# Substitutions in a nanobody against XisI

The target is the bacterial XisI protein: MNELEKYRSAIKVILTEYYEIANIQVTENREVEASDRLAFDETRDQYLWFRFGWEGKKQIKYIIMYLCIKNGKIWVETDATNFCVVDDLLSAGIPQSDIVLGFHHPSKRELTEFAIA

The starting nanobody, numbered sequentially rather than by an antibody scheme: EVQLVESGGGVVQPGGSLRLSCAASGFTDGITLMYWYRQAAGIERELIASIGALGRIAYVDSVKGRFTISRDNSENTMYLQMNSLRAEDTGLYYCASKLLLSTLSPPEEPDYWGQGTLVTVSS

In silico complex, binder last:
Amino acid sequence: MNELEKYRSAIKVILTEYYEIANIQVTENREVEASDRLAFDETRDQYLWFRFGWEGKKQIKYIIMYLCIKNGKIWVETDATNFCVVDDLLSAGIPQSDIVLGFHHPSKRELTEFAIA
Amino acid sequence: EVQLVESGGGVVQPGGSLRLSCAASGFTDGITLMYWYRQAAGIERELIASIGALGRIAYVDSVKGRFTISRDNSENTMYLQMNSLRAEDTGLYYCASKLLLSTLSPPEEPDYWGQGTLVTVSS
């Protein structure tokens, strides 16, 4: 199919695989009070892996990984993991010039080999 | 029709080794995440290892360092090398798979299961 459809598929595969692998220990532990969730909006190209729930009386709600597509480029907006998502994107055939490290302030993106926008 | 067929189970002494195989067929589309589960008598199935199409691997603590999961995507076959086997490893071992991108909820359950292969660790 076209490049954009290939990028969407790669993002979904990568996030889904990370989600499933990261939750192997959660499946074993039945006392977990917070859970991970995936939400993909392919119409607007928003791809989220987030955690929601409770630890005691404290609500847990934060984004683990957020990718999106803007103008044909994949933006890594949030990555709170030890997985190297950029390496998996490159291995999926996405060129470095189509990856933006959105978690960097715009002024810092010039210091890398990745796209600035 | 999707089929998962396990093989390689058997009887082995404590400290021994076995290599399980899972042959997958019938997938028309999609990328799969594959799993090994085991079930001892009277206990619920437990996930013990998983491997994704991207090569990401996870193990539960009870098998880390003793079991090695691998897959050959060109042959649609997954393997479990089991070393240093113990009596508590006795059980029925199931291959399972999940089509990535099929549905988001609930994401923790496999879509397909094999019939199981029996592993018995006894003196």
């Amino acid at each position: 199919m076209n490049e954009l459809e290939k990028y969407r598929s790669a993002i979904k595969v990568i996030l889904t695989e990370y989600y499933e692998i990261a939750n192997i220990q959660v499946t074993e532990n039945r006392e977990v009070e917070a859970s991970d969730r995936l939400a993909f909006d392919e119409t607007r190209d928003q791809y989220l892996w987030f955690r929601f729930g409770w630890e005691g009386k404290k609500q847990i709600k934060y984004i683990i990984m957020y990718l999106c597509i803007k103008n044909g480029k994949i933006w890594v907006e949030t990555d709170a993991t030890n997985f190297c998502v950029v390496d998996d994107l490159l291995s999926a055939g996405i060129p470095q010039s189509d990856i933006v490290l959105g978690f960097h302030h715009p002024s810092k993106r010039e210091l890398t080999e990745f796209a600035i926008a | 029709e999707v089929q998962l067929v396990e093989s390689g189970g058997g009887v082995v002494q404590p400290g021994g080794s076995l290599r399980l195989s899972c042959a997958a067929s019938g997938f028309t589309d999609g990328i799969t995440l594959m799993y090994w589960y085991r079930q001892a008598a009277g206990i619920e199935r437990e996930l013990i290892a998983s491997i994704g199409a991207l090569g990401r691997i996870a193990y539960v603590d009870s098998v880390k360092g003793r079991f090695t999961i691998s897959r050959d995507n060109s042959e649609n076959t997954m393997y479990l090398q089991m070393n240093s086997l113990r009596a508590e490893d006795t059980g029925l071992y199931y291959c399972a798979s999940k089509l990535l991108l099929s549905t988001l909820s609930p994401p923790e359950e496999p879509d397909y299961w094999g019939q199981g292969t029996l592993v018995t660790v006894s003196s």

All structures and changes in binding described here are computational predictions, not measurements.

## 1. R56H

Binder R56, in CDR2, lies against target Y18, I21 and F83 and forms a salt bridge with target D88. Our calculations indicate that R56H strongly favors complex formation compared with the starting design.

Histidine keeps the three hydrophobic neighbors and hydrogen bonds to D88. It also meets target E17, through both packing and a backbone hydrogen bond. A compact ring with polar nitrogens probably suits this partly greasy, partly acidic site better than a long, flexible arginine. This design becomes the running best.

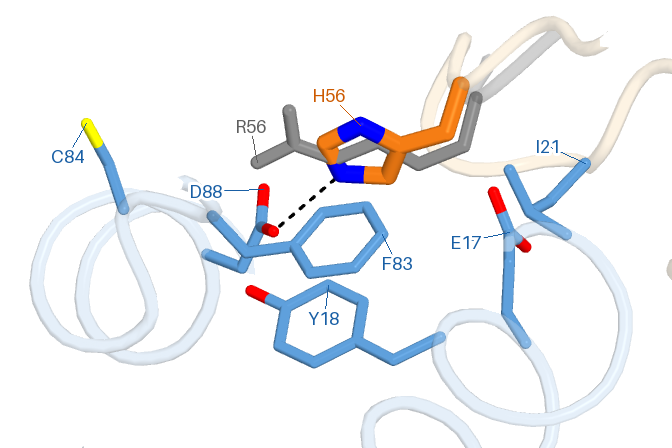
R56H, with the old side chain in gray, the new one in orange, and target residues including E17, Y18, I21, F83 and D88 in blue. The close-ups each come from a single predicted structure, whose polar contacts are dashed; some don't hold up in repeat predictions, and the text doesn't count them.

## 2. A53R

Binder A53, also in CDR2, hydrogen bonds to target E17 through its backbone. The modeled complex suggests that A53R greatly loosens binding versus the running best.

The backbone bond survives, but arginine gains no salt bridge with E17. Elsewhere, binder L33 shifts from target E17 to I21, and binder K98 loses its salt bridge with target E20. The added bulk may disturb the neighbors while offering nothing in return. A53 stays.

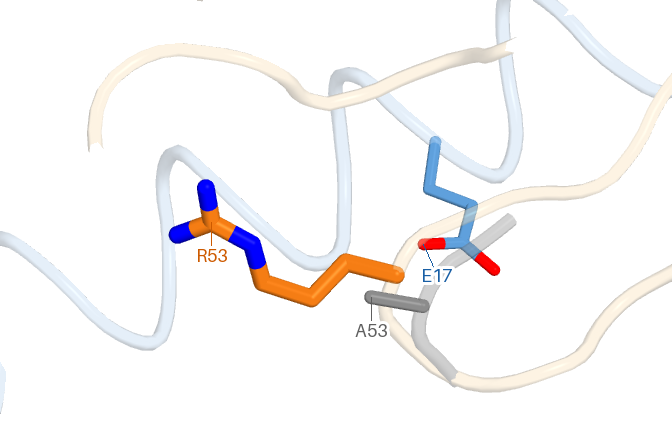
A53R beside target E17.

## 3. H56A

Binder H56 touches target E17, Y18, I21, F83 and D88, and alanine cuts its side chain back to a methyl group. If H56A is tested, it should come out far behind the running best.

The variant has no reliably predicted position on the target, so its contacts cannot be read. Arginine and histidine both reach the hydrophobic patch and D88, a span that alanine is presumably too short to cover. H56 is kept.

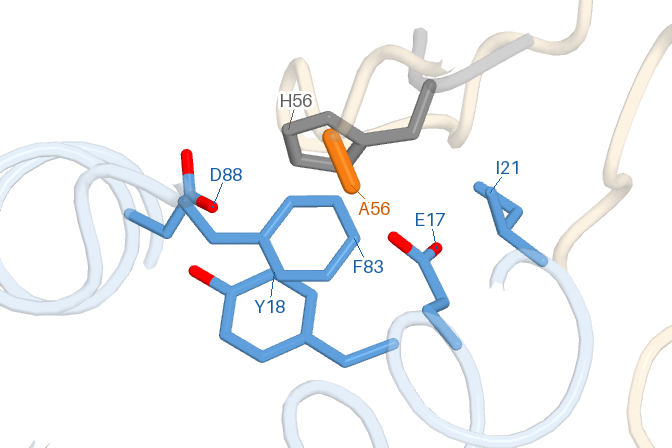
H56A among target E17, Y18, I21, F83 and D88.

## 4. L33Y

Binder L33, in CDR1, rests against target E17 and E20. Relative to the running best, L33Y seems to strongly disfavor formation of the predicted complex.

No trustworthy binding arrangement emerges. Leucine can lie along the carbon portions of the glutamate side chains, whereas the longer, rigid tyrosine may not fit this close to the target helix. L33 remains.

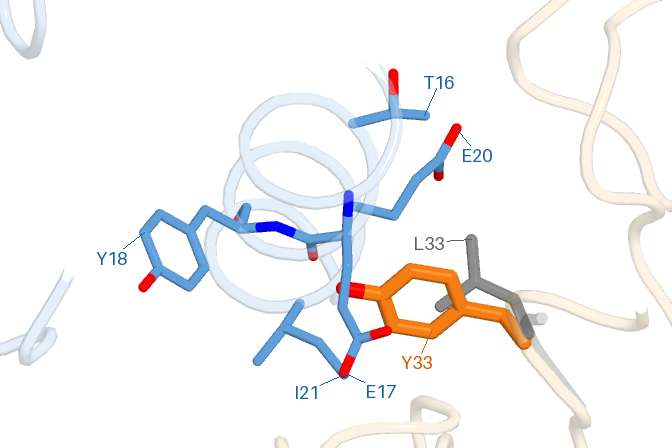
L33Y laid onto the earlier design's pose, with target T16, E17, Y18, E20 and I21.

## 5. A58I and L101R

Binder A58, in CDR2, contacts target I21 and I24, while binder L101, in CDR3, contacts target K12 and V13. Our calculations indicate that A58I and L101R together strongly disfavor complex formation compared with the running best.

The placement of the nanobody becomes uncertain. Branched isoleucine could crowd a spot sized for alanine, and arginine would put a positive charge near target K12. Either or both could be responsible, and neither is carried forward.

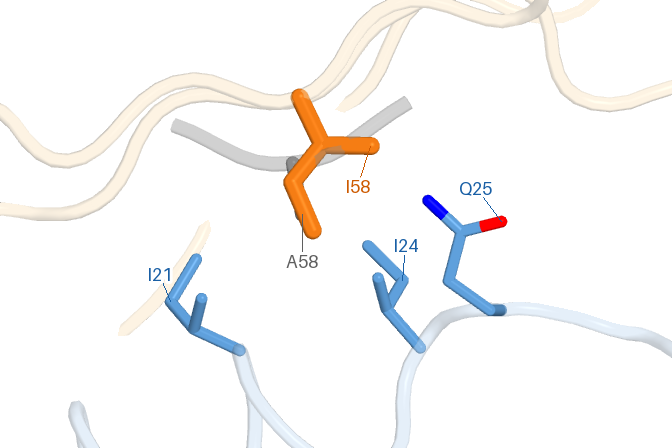
A58I with target I21, I24 and Q25.

## 6. G52Y

Binder G52, in CDR2, only grazes target E17 and I21. The modeled complex suggests that G52Y makes binding much looser than in the running best.

The prediction does not settle on a dependable complex. Sparse contact need not mean spare room: the absence of a side chain may be what lets this loop approach the helix or adopt its shape. G52 is retained.

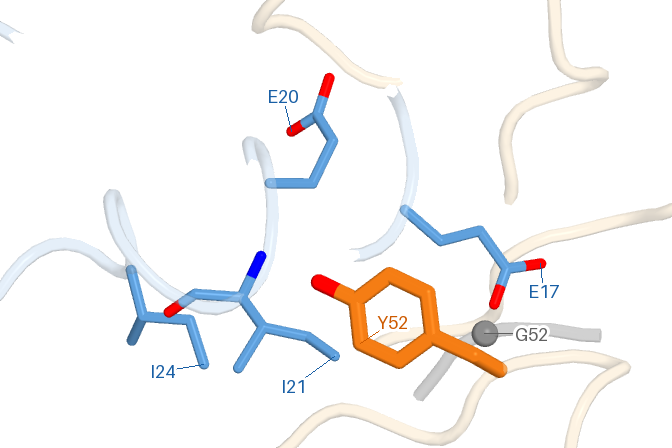
G52Y with target E17, E20, I21 and I24.

## 7. K98A

Binder K98, in CDR3, forms a salt bridge with target E20. If K98A is tested, it should fall far behind the running best.

The variant cannot be placed on the target with confidence. Alanine removes both a positive charge facing an acidic surface and a long side chain able to pack there, and either loss may matter. K98 stays.

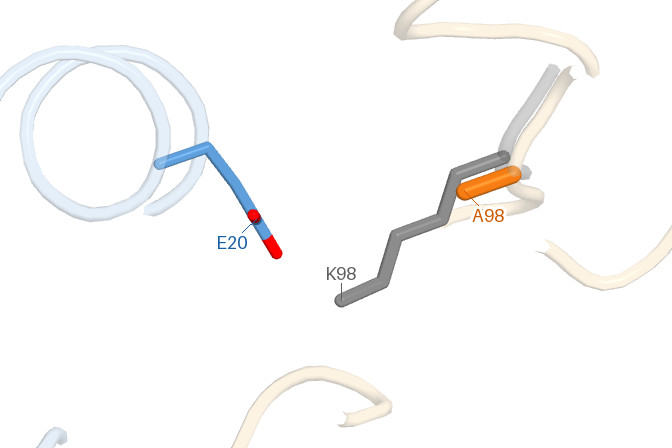
K98A beside target E20.

## 8. E108G

Binder E108, in CDR3, holds its negative charge close to that of target E20. Relative to the running best, E108G is predicted to favor complex formation.

The glycine backbone now hydrogen bonds to E20. Binder V60 gains contact with target Q25, and binder P107 with target Y19. Some contacts are lost, including the salt bridge from binder K98 to E20, so that bridge does not appear indispensable. Relief of charge repulsion is the likely benefit. E108G joins R56H in the running best.

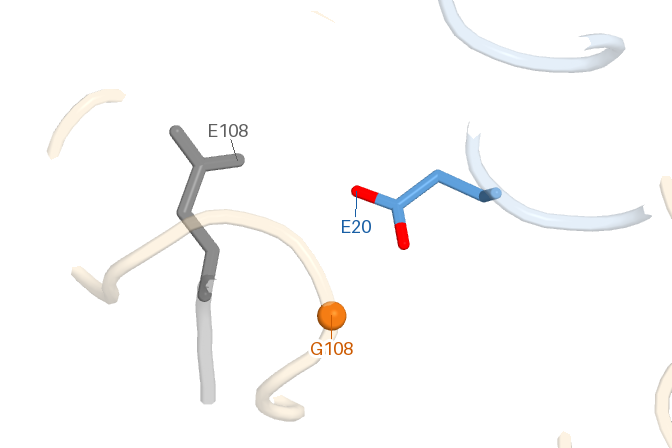
E108G beside target E20.

## 9. I31W and G108K

Binder I31, in CDR1, leans on target V13, and binder G108 makes its backbone hydrogen bond to target E20. Our calculations indicate that I31W and G108K together favor complex formation over the running best.

Tryptophan still lies against V13. Lysine keeps the backbone bond, which therefore does not require glycine, and adds packing against target N23. The gain could come from a broader hydrophobic surface at position 31, from the new side chain at 108, or from both. Both substitutions enter the running best.

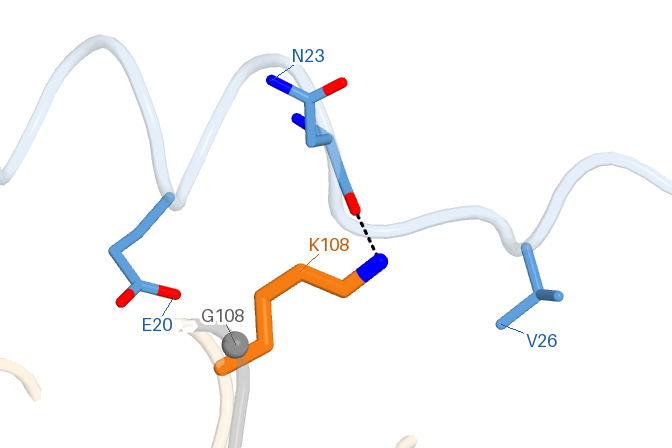
G108K with target E20, N23 and V26.

## 10. A53K

Binder A53 still meets target E17 through a backbone hydrogen bond. The modeled complex suggests that A53K loosens binding versus the running best.

Lysine preserves that bond but, like arginine, forms no salt bridge with E17. Binder G55 and H56 both lose their backbone hydrogen bonds to this glutamate. CDR2 appears to hold E17 with its main chain, and a long side chain at position 53 probably upsets the local fit despite its complementary charge. Alanine is kept.

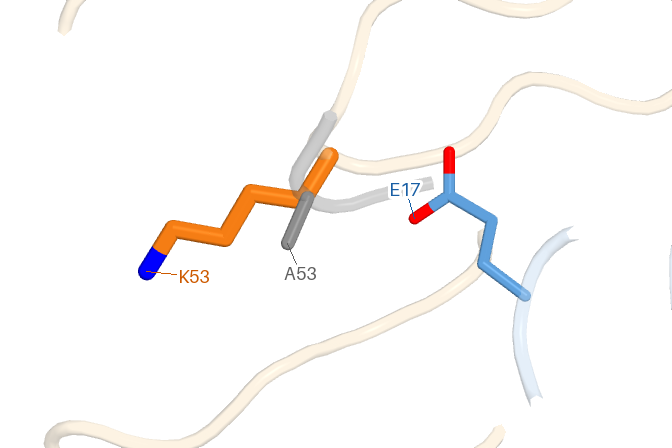
A53K beside target E17.

## 11. L54Y and L101Y

Binder L54, in CDR2, sits against target I14 and E17, with a backbone hydrogen bond to E17. Binder L101 covers target S9, K12 and V13. If L54Y and L101Y are tested together, they should come out far behind the running best.

Both tyrosines find new partners: Y54 reaches target D88, and Y101 touches target T16 and hydrogen bonds to the backbone of K12 and V13. However, the S9 contact disappears, and binder G55 and H56 again lose their backbone bonds to E17. The added contacts may not repay that disruption, though the cost cannot be assigned to either tyrosine alone. Both leucines remain.

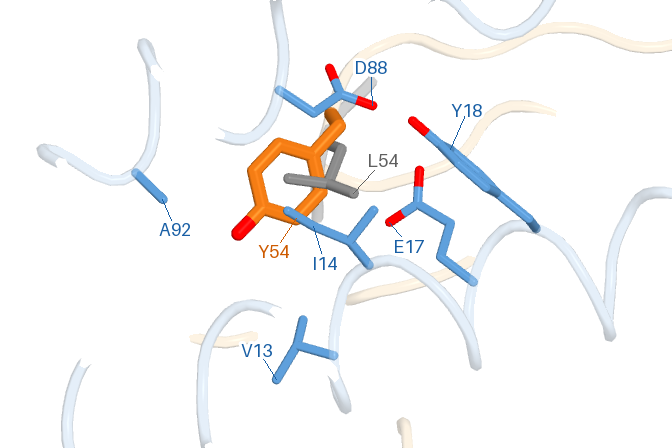
L54Y with target residues including I14, E17, Y18 and D88.

## 12. K108N

Binder K108 touches target N23 and hydrogen bonds through its backbone to target E20. Relative to the running best, K108N seems to leave predicted complex formation about the same.

Asparagine retains the bond to E20 and makes another to the backbone of N23. A positive charge thus looks unnecessary here. Taken together, glutamate, glycine, lysine and asparagine suggest that the main requirement is to avoid a negative charge and allow the backbone bond. The running best keeps K108.

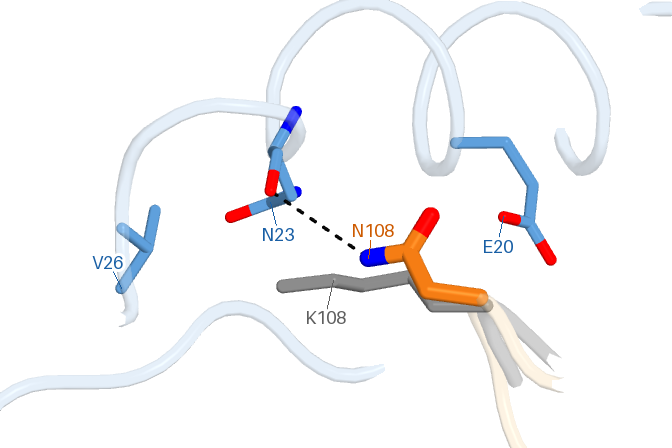
K108N with target E20, N23 and V26.

## 13. G52R

Binder G52 makes only glancing contact with target E17 and I21. Our calculations indicate that G52R strongly disfavors complex formation compared with the running best.

As with tyrosine, no reliable bound structure results. Two chemically different large side chains give the same outcome, which points to limited space or a need for glycine's backbone flexibility. G52 stays.

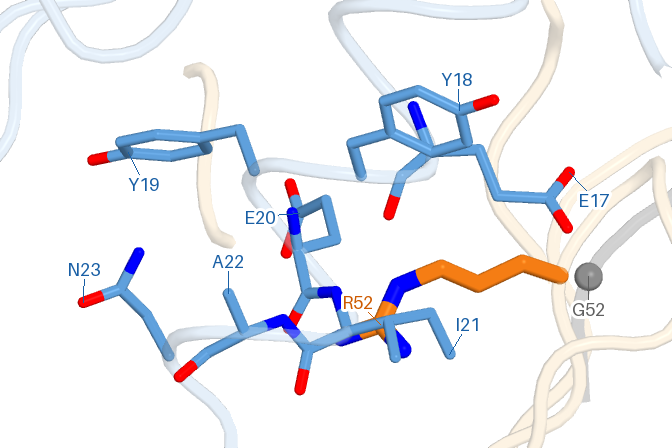
G52R laid onto the earlier design's pose, with target residues E17 through N23.

## 14. L100M

Binder L100, in CDR3, lies across target V13, T16 and E17. The modeled complex suggests that L100M loosens binding versus the running best.

Methionine touches the same three residues, so the contacts do not explain the difference. Its more flexible chain may cost more to hold in place. L100 is retained.

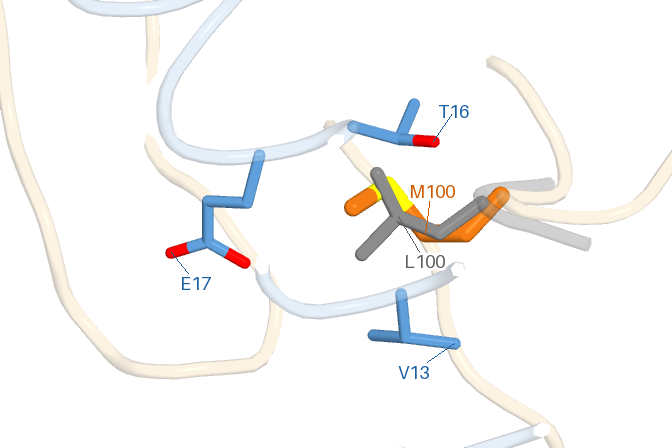
L100M with target V13, T16 and E17.

## 15. L101I

Binder L101 spans target S9, K12 and V13, and isoleucine offers the same atoms with the branch nearer the backbone. If L101I is tested, it should come out behind the running best.

Isoleucine keeps only the V13 contact. Hydrophobicity alone appears insufficient here, and leucine's shape probably provides the reach along the helix to S9 and K12. L101 remains.

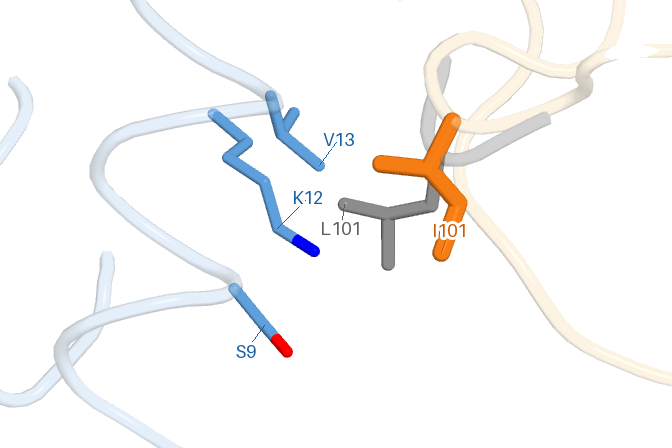
L101I with target S9, K12 and V13.

## 16. L33A

In the running best, binder L33 rests against target E20. Relative to that design, L33A is predicted to disfavor complex formation.

Alanine makes no consistent contact with the target. Binder D61 gains packing against target Q25, but binder H56 loses target F83, and binder L100 loses target T16 and E17. Considered alongside L33Y, this suggests that a medium-sized side chain fills the space and helps seat the neighboring loops. L33 is kept.

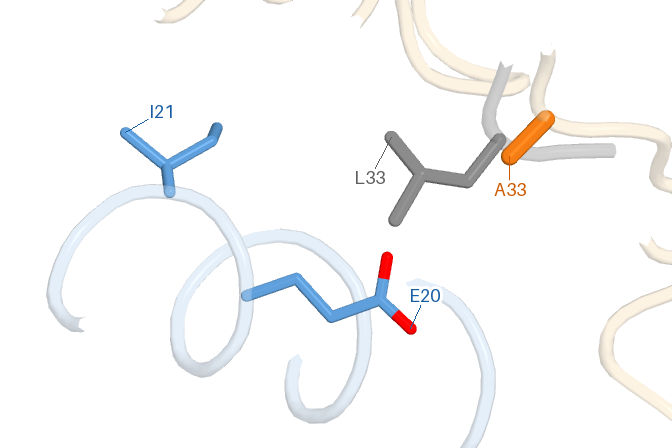
L33A with target E20 and I21.

## What this target wants from a binder

The best design overall is design 9, which carries I31W, R56H and E108K relative to the start. Its interface is modeled with confidence, and it is predicted to bind far better than the starting nanobody.

Its sequence: EVQLVESGGGVVQPGGSLRLSCAASGFTDGWTLMYWYRQAAGIERELIASIGALGHIAYVDSVKGRFTISRDNSENTMYLQMNSLRAEDTGLYYCASKLLLSTLSPPKEPDYWGQGTLVTVSS

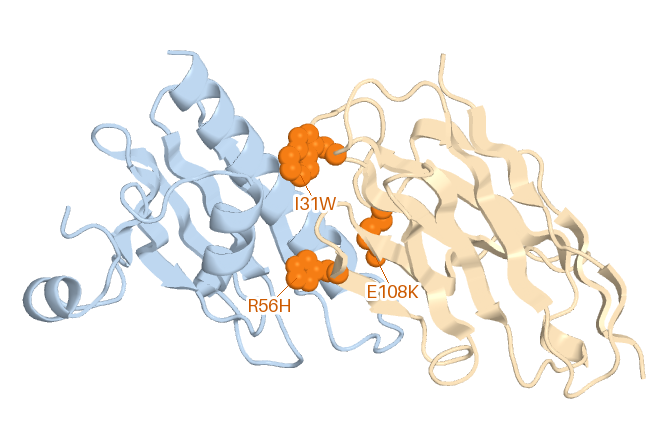
The whole final complex, with the target in pale blue, the binder in pale orange, and side chains that differ from the start as orange spheres.

The predictions favor a binder that fits closely along the target helix from S9 to N23, covering its hydrophobic residues and offering backbone hydrogen bonds to its glutamates. CDR2 appears central: the backbone of binder residues 53 to 56 holds target E17, while binder L54 covers target I14. Histidine is the preferred residue among those tried at binder position 56, where it joins packing on target Y18, I21 and F83 with a hydrogen bond to D88. Glycine at binder position 52 and alanine at 53 are favored over large side chains.

Around this core, the predictions favor leucine at binder positions 33, 100 and 101, and lysine at 98 against target E20. Lysine and asparagine serve about equally at binder position 108. Binder W31 covers target V13, although its own contribution is not isolated.

The predictions argue against a negative charge at binder position 108, against trimming positions 33, 56 or 98 to alanine, and against extra bulk at 33, 52 or 53. Even beside an acidic target residue, a positive side chain is not expected to help if it disturbs the fit of the loop.